Designing an antibody against the antitoxin HigA-2

An arginine on one helix of the bacterial antitoxin HigA-2 sits where both chains of our starting antibody fragment can reach it. Around it lies a mixed surface of acidic, basic and small side chains, spread over two helical stretches and the neighbouring loops.

The target sequence is: MKKTTLRQIEELCLPPRREFAPAEIKRIRTANNLSQAVFARYLCVGASTVQQWEQGHKKPAGAASRLLDVIDRKGLQALT

The starting antibody is: VH: QVQLQESGPGLVKPSETLSLTCTVSGFSIKFGGWHWVRQAPGKGLEWLGVIYGNGDTDYNTPFTSRLTISVDTSKNQFSLKLSSVTAADTAVYYCAREITSYVDHWGQGTLVTVSS VL: EIVLTQSPDFQSVTPKEKVTITCRASQSVYDNLHWYQQKPDQSPKLLIKHASTLESGIPSRFSGSGSGTDFTLTINSLEAEDAATYYCQQLATSPVTFGQGTKLEIK

A model of the two together, with the target as the first chain:
């Protein structure tokens, strides 16, 4: 008998987790004509977190990674 | 529908400045990234640089001393100036839009010949 | 600078066959690898974005795969209209770079 776990169901319904290069994050922000502070607000993170992503000191994770992917693929209005 | 159209002289003399303009319609140039890419006859694609609506630029290393890309948001245009041209600068020049971290739309290209 | 190396440079292919083109990056580009088709005297056209996402309006016979440094463009059943030059591109880091191109011709 085959059991489908919650994780297996989520993998069938959610797109793969995406990684972002630091320069790519900056391009997404700049192409949307946003400051780091405003971009951070859309992503529900601190402005210092966006700085660290663009410097390569941290990588986007969790909900912020999903929101960044949505902004990149669908544009900023997908969050509003 | 977004459209990009290159314009400018098709013939430029050696040592002079190549100057092109890209007119964008159907999309505000203050968003997105605005690229120049060229292709020498029979050769591959060569990236020149990008400008964003806020004026930020990024140029390919061989061109940093000769290339200027500028944006005019009031005309919804961006432009390229490449100084001190030689025959090696003969190419089809494309403008292109970067949206969401990839280039999704290209102008039709304009051939610029550098010749005396 | 990230160098993108395509293989092969040139391939003559029979209609209905499966065609595979590879692109290898000198450093990881994550999934920031995009594929373009260019027919003679035309502008490049986006086929696949972010390694594997098919652009709207592109036939489903085109697919892409890979991440990091090794990427593949596949045409599962080649049509005559697919004769073109194919380029991979990355924007993961500056400068933006393209592969050298792969020219496909129909036998």
């Amino acid at each position: 008998m085959k059991k489908t776990t919650l994780r297996q169901i989520e993998e069938l319904c959610l797109p793969p987790r995406r990684e972002f290069a630091p320069a790519e994050i900056k391009r997404i922000r700049t192409a949307n004509n946003l400051s780091q502070a405003v971009f951070a607000r859309y992503l529900c993170v601190g402005a210092s977190t966006v700085q660290q992503w663009e410097q390569g000191h941290k990588k986007p994770a969790g909900a912020a990674s999903r929101l960044l992917d949505v902004i990149d693929r669908k544009g900023l209005q997908a969050l509003t | 529908q977004v459209q990009l159209q290159e314009s400018g002289p098709g013939l430029v003399k050696p040592s002079e400045t190549l100057s092109l303009t890209c007119t964008v319609s159907g999309f505000s140039i203050k968003f997105g990234g605005w690229h120049w890419v060229r292709q020498a006859p029979g050769k591959g694609l060569e990236w020149l640089g990008v400008i964003y609506g806020n004026g930020d630029t990024d140029y390919n290393t061989p061109f940093t001393s000769r290339l200027t890309i500028s944006v005019d948001t009031s005309k919804n245009q961006f432009s390229l100036k490449l100084s001190s041209v030689t025959a090696a600068d003969t190419a089809v020049y494309y403008c292109a839009r970067e949206i969401t971290s990839y280039v999704d739309h290209w102008g039709q290209g304009t051939l610029v010949t550098v010749s005396s | 600078e990230i160098v993108l190396t395509q293989s092969p440079d040139f391939q003559s292919v029979t209609p209905k066959e499966k065609v595979t083109i590879t692109c290898r990056a000198s450093q990881s580009v994550y999934d920031n690898l995009h594929w373009y088709q260019q027919k003679p005297d035309q502008s490049p056209k986006l086929l696949i974005k972010h390694a594997s996402t098919l652009e709207s309006g592109i036939p489903s016979r085109f697919s892409g795969s890979g991440s990091g440094t090794d990427f593949t463009l596949t045409i599962n059943s080649l049509e005559a209209e697919d004769a073109a030059t194919y380029y991979c591109q990355q924007l993961a880091t500056s400068p933006v770079t393209f592969g050298q191109g792969t020219k496909l011709e129909i036998k």

All the structures and outcomes here are computed rather than measured, so real binding may differ. Antibody residues carry a VH or VL prefix and are numbered sequentially along each chain, while unprefixed residues belong to the target. Each mutant is compared with its parent, the best design so far.

VL Asp31 forms salt bridges with Arg18 and Arg73 but lies near the like-charged Glu24, and VL Ser94 grazes Arg27. How would you describe the impact of VL D31Q with VL S94P on binding? Positive, the prediction says, and both are kept. VL Gln31 only brushes Arg18, while VL Pro94 rests against Ala23. Less repulsion and new packing may outweigh the lost salt bridges, though neither substitution can be credited alone.

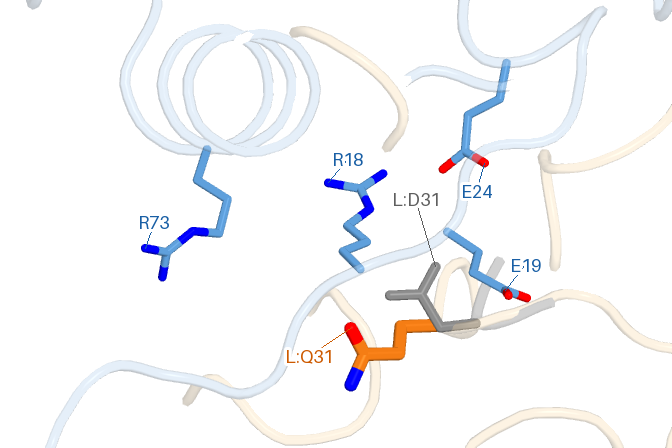
VL D31Q, with the old side chain in gray, the new one in orange, and the target's Arg18, Glu19, Glu24 and Arg73 in blue. Dashes in these pictures mark polar contacts in a single prediction; the description keeps to bonds found in a majority of the models.

VH Thr100 sits against Asp72 and hydrogen bonds to its backbone. Does VH T100L weaken or strengthen binding? It is predicted to weaken it, so the parent stays. Leucine touches Asp72 and Arg73 but has no hydroxyl to make the bond, which probably explains the loss.

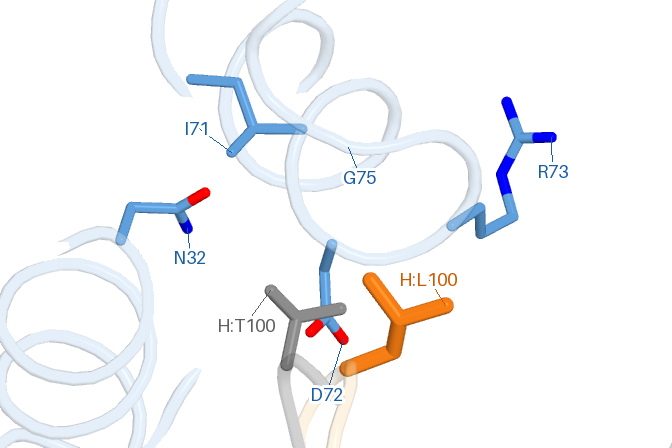
VH T100L beside the target's Ile71, Asp72 and Arg73.

VH Glu98 makes a salt bridge with Arg27, the arginine both chains reach. Is there any binding benefit from VH E98Q? Yes, a large predicted benefit, and this mutant becomes the parent. The glutamine packs against Arg27. Elsewhere, VH Ser101 reaches Ile28 and VL His50 reaches Arg18, while VH Tyr52 leaves Ala31. Burying a charge means stripping away its water, and this salt bridge may not repay that cost.

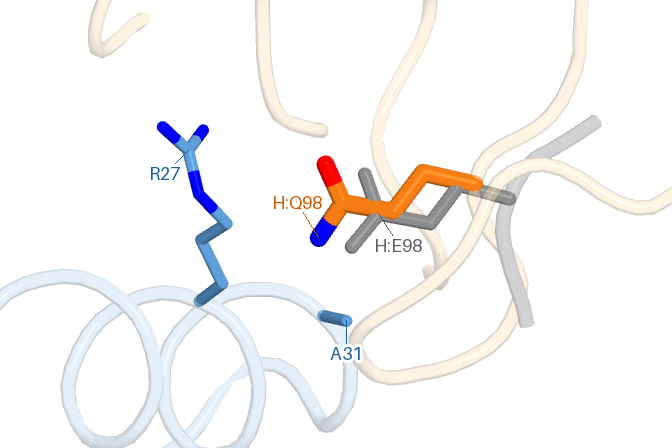
VH E98Q with the target's Arg27 and Ala31.

In this parent, VH Thr100 hydrogen bonds to both the backbone and the side chain of Asp72. Does VH T100L strengthen binding in this setting? No, modelled binding gets weaker, and threonine stays. Leucine still touches Asp72 but makes neither bond, again suggesting that the hydroxyl matters more than bulk.

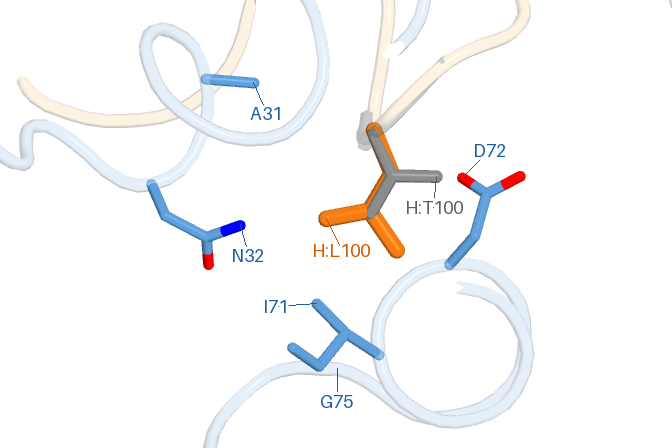
VH T100L near the target's Asn32, Ile71 and Asp72.

VH Gly32 shares a backbone hydrogen bond with Ala31, and VL Asn32 hydrogen bonds to Glu24. What is the impact of VH G32D together with VL N32D? Strongly negative in the prediction, so both are dropped. The backbone bond survives, and VL Asp32 gains a salt bridge with Arg27, but it now faces Glu24 as one acid against another. VH Tyr52 also loses its bond to Arg27. Repulsion is a plausible cause, although either substitution could be responsible.

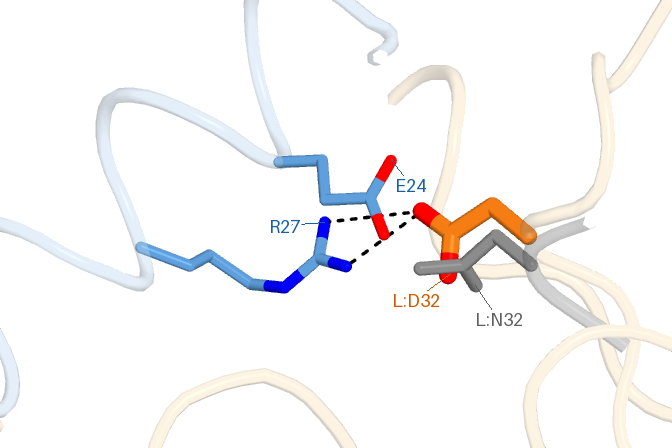
VL N32D with the target's Glu24 and Arg27.

VH Gly53 has no lasting contact with the target. Does VH G53A weaken or strengthen binding? Neither: predicted binding is steady, and the parent is retained. Alanine also stays out of reach, and new hydrogen bonds elsewhere, to Asn33 and Arg18, bring no evident gain.

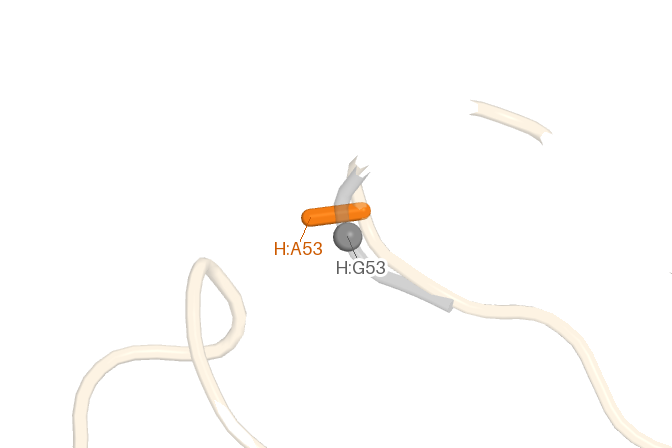
VH G53A, with no target residue near enough to show.

VL Ala92 lightly brushes Ala21, Ala23 and Glu24. Any binding benefit from VL A92M? None. It is a serious predicted liability and is discarded. Methionine lies against Ala21 and bonds to Arg27 through its backbone, but VH Tyr52 loses its bond to that arginine. Packing of VH Gln98 against Arg27 and of VL Asn32 against Glu24 goes too. The longer side chain seems to push the central contacts apart.

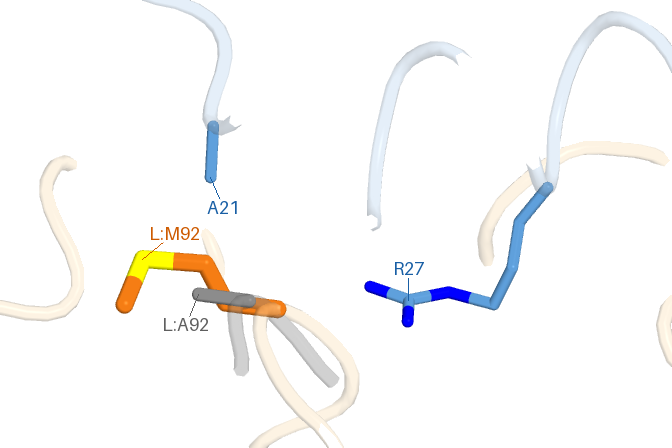
VL A92M beside the target's Ala21 and Arg27.

VL Tyr30 lies across Glu19, Phe20 and Ala21 in a target loop. Does VL Y30G strengthen binding? No, computed binding stays about the same, and tyrosine is kept. Glycine gives up the loop contacts, and some packing against Arg18 and Arg27 disappears. However, VL Gln31 gains a bond to Arg73 and VL His50 settles against Asp72, which may compensate.

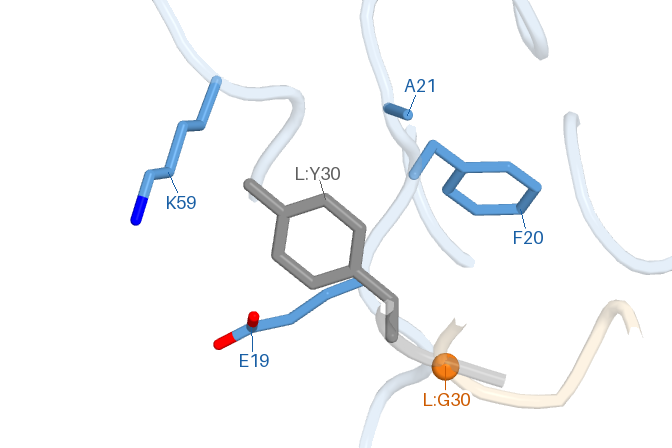
VL Y30G with the target's Glu19, Phe20 and Ala21.

With VL Tyr30 still covering that loop, how would you describe the impact of VL Y30N? Negative, by the prediction, so the parent stands. Asparagine reaches only Glu19, while VL His50 gains a bond to Arg18. Since glycine loses more contact without harm, the contacts do not explain this result.

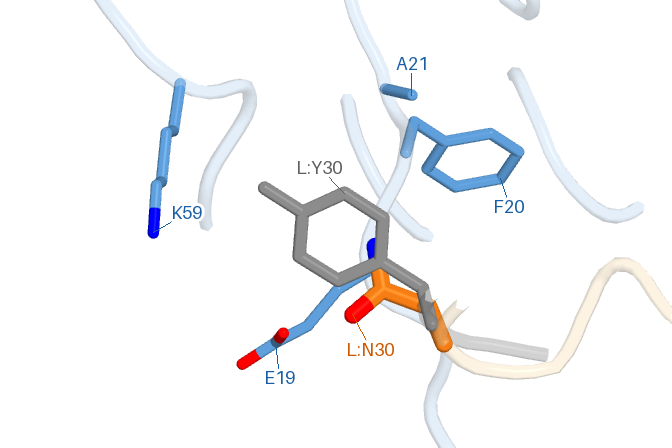
VL Y30N with the target's Glu19, Phe20 and Ala21.

VL Gln31 hydrogen bonds to the backbone of Glu19 in the current parent. Does VL Q31I weaken or strengthen binding? It is expected to strengthen it, and the mutant becomes the parent. Isoleucine trades that bond for packing against Arg18, and VL His50 shifts its packing from Arg18 to Asp72. Arginine has a hydrocarbon stem beneath its charged tip, which may suit a nonpolar neighbour.

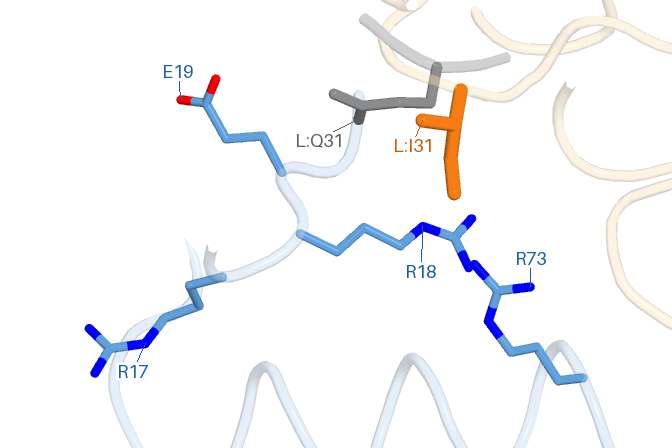
VL Q31I among the target's Arg17, Arg18, Glu19 and Arg73.

VH Tyr102 just skims Asp72 and Arg73, while VL Tyr30 spans Glu19 to Ala21. Is there any benefit from VH Y102D plus VL Y30I? None. Predicted binding falls sharply, and neither is kept. VH Asp102 makes no stable contact, and VL Ile30 leans on Arg18 and Glu19. The bond from VH Tyr52 to Arg27 is lost, as is the one from VH Thr100 to the Asp72 side chain. Those losses may explain the fall, but cannot be assigned to either substitution.

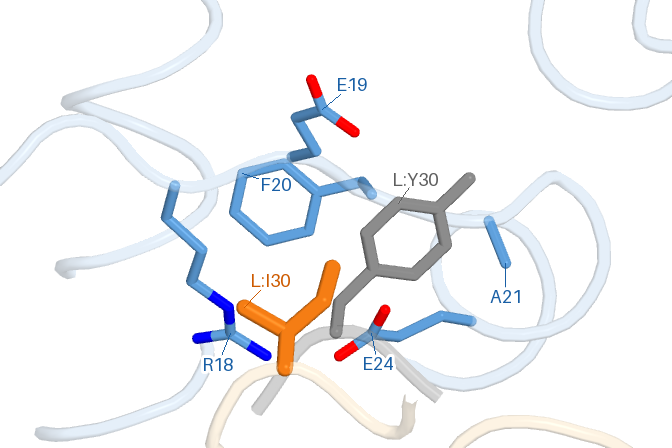
VL Y30I beside the target's Arg18, Glu19, Phe20 and Ala21.

VL Ile31 rests against Arg18. Does VL I31T strengthen binding? No, it is modelled as weaker, so isoleucine stays. Threonine hardly reaches Arg18, and VL His50 no longer packs against Asp72. Although branched like isoleucine, threonine is probably too small or too polar to replace it.

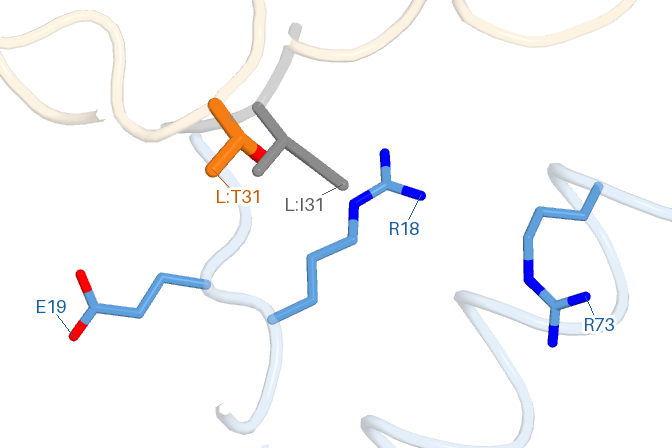
VL I31T with the target's Arg18, Glu19 and Arg73.

VL Leu91 lies against Arg27 and bonds to it through its own backbone, while VL Ile31 touches Arg18. What impact do VL I31D and VL L91V have together? A strongly negative one is predicted, and the parent is unchanged. Valine preserves both Arg27 contacts. VL Asp31 makes a salt bridge with Arg18 but sits near Glu24, and VL His50 and VL Thr53 lose their hold on Arg73. Charge repulsion is a reasonable suspect, though valine may contribute.

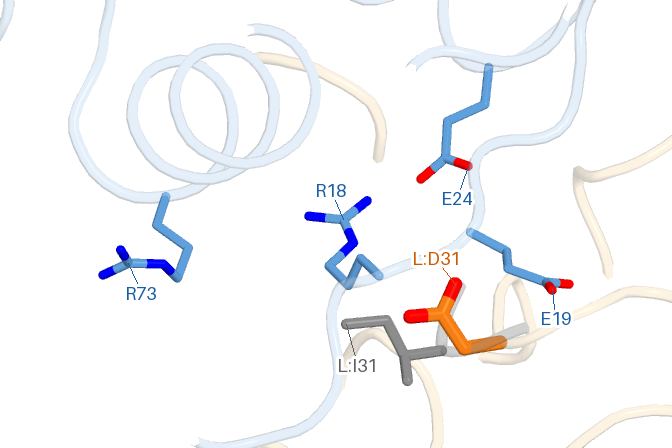
VL I31D among the target's Arg18, Glu19, Glu24 and Arg73.

VH Tyr102 remains at the fringe of Asp72 and Arg73. Does VH Y102F weaken or strengthen binding? Neither, as computed, and tyrosine stays. Phenylalanine just grazes Asp72, suggesting that the hydroxyl adds little here.

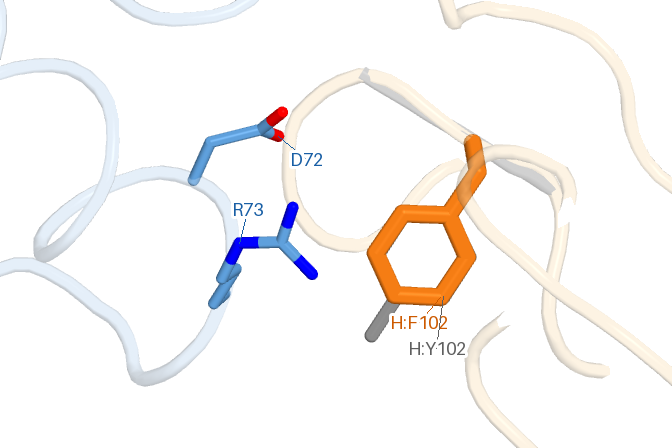
VH Y102F near the target's Asp72 and Arg73.

VL Tyr30 contacts Glu19, Phe20 and Ala21. Any binding benefit from VL Y30F? No benefit and no harm are predicted, so the parent is kept. Phenylalanine covers the same residues, which implies that the ring supplies these contacts without the hydroxyl.

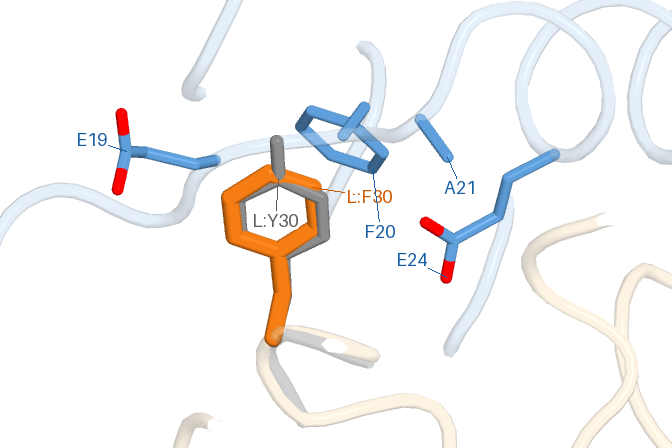
VL Y30F with the target's Glu19, Phe20, Ala21 and Glu24.

VH Gly32 meets Ala31 backbone to backbone. Does VH G32M strengthen binding? No, predicted binding gets much weaker, and glycine stays. Methionine keeps the hydrogen bond and adds packing against Ala31, but VH Phe31 loses the target's Asn32 and VH Ser101 loses Ile28. A side chain here may disturb the close fit, which would also agree with the mutant containing VH G32D.

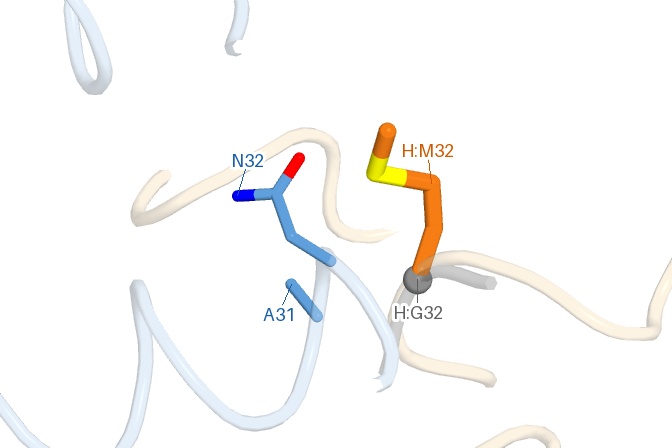
VH G32M beside the target's Ala31 and Asn32.

The best design overall carries VH E98Q, VL D31I and VL S94P. It is predicted to bind far better than the starting antibody, with a confidently modelled interface.

Its sequence is: VH: QVQLQESGPGLVKPSETLSLTCTVSGFSIKFGGWHWVRQAPGKGLEWLGVIYGNGDTDYNTPFTSRLTISVDTSKNQFSLKLSSVTAADTAVYYCARQITSYVDHWGQGTLVTVSS VL: EIVLTQSPDFQSVTPKEKVTITCRASQSVYINLHWYQQKPDQSPKLLIKHASTLESGIPSRFSGSGSGTDFTLTINSLEAEDAATYYCQQLATPPVTFGQGTKLEIK

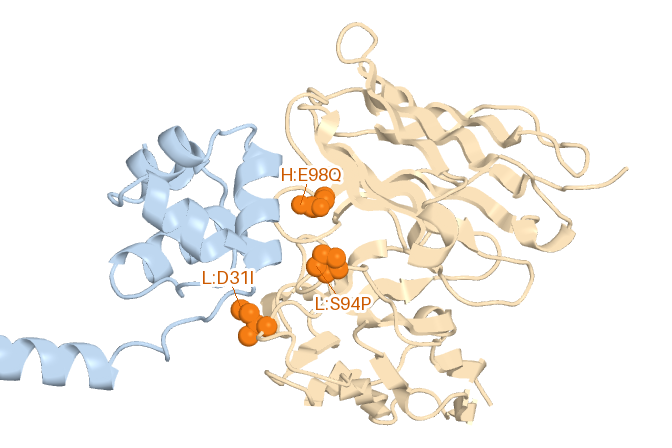
The final complex, with the target in pale blue, the antibody in pale orange, and side chains that differ from the start as orange spheres.

The predictions favor a binder that meets this charged surface with neutral side chains. Arg27 is held by packing from VH Gln98, a hydrogen bond from VH Tyr52, and both packing and a backbone bond from VL Leu91. Asp72 is served by the small hydroxyl side chains of VH Thr100 and VH Ser101, along with VL His50. VL Thr53 bonds to Arg73, and the amide of VL Asn32 bonds to Glu24. Arg18 prefers the nonpolar VL Ile31 to glutamine or threonine, and VL Pro94 adds contact with Ala23.

They also favor keeping VH Gly32 and VL Ala92 small, preserving the hydroxyl at VH position 100, and avoiding an acid at VH position 98 and probably at VL positions 31 and 32. The edges are more forgiving: VH position 102 accepts phenylalanine, and VL position 30 accepts phenylalanine or glycine, though not asparagine. Above all, in these predictions an arginine on the target is not reason enough to put an acid opposite it.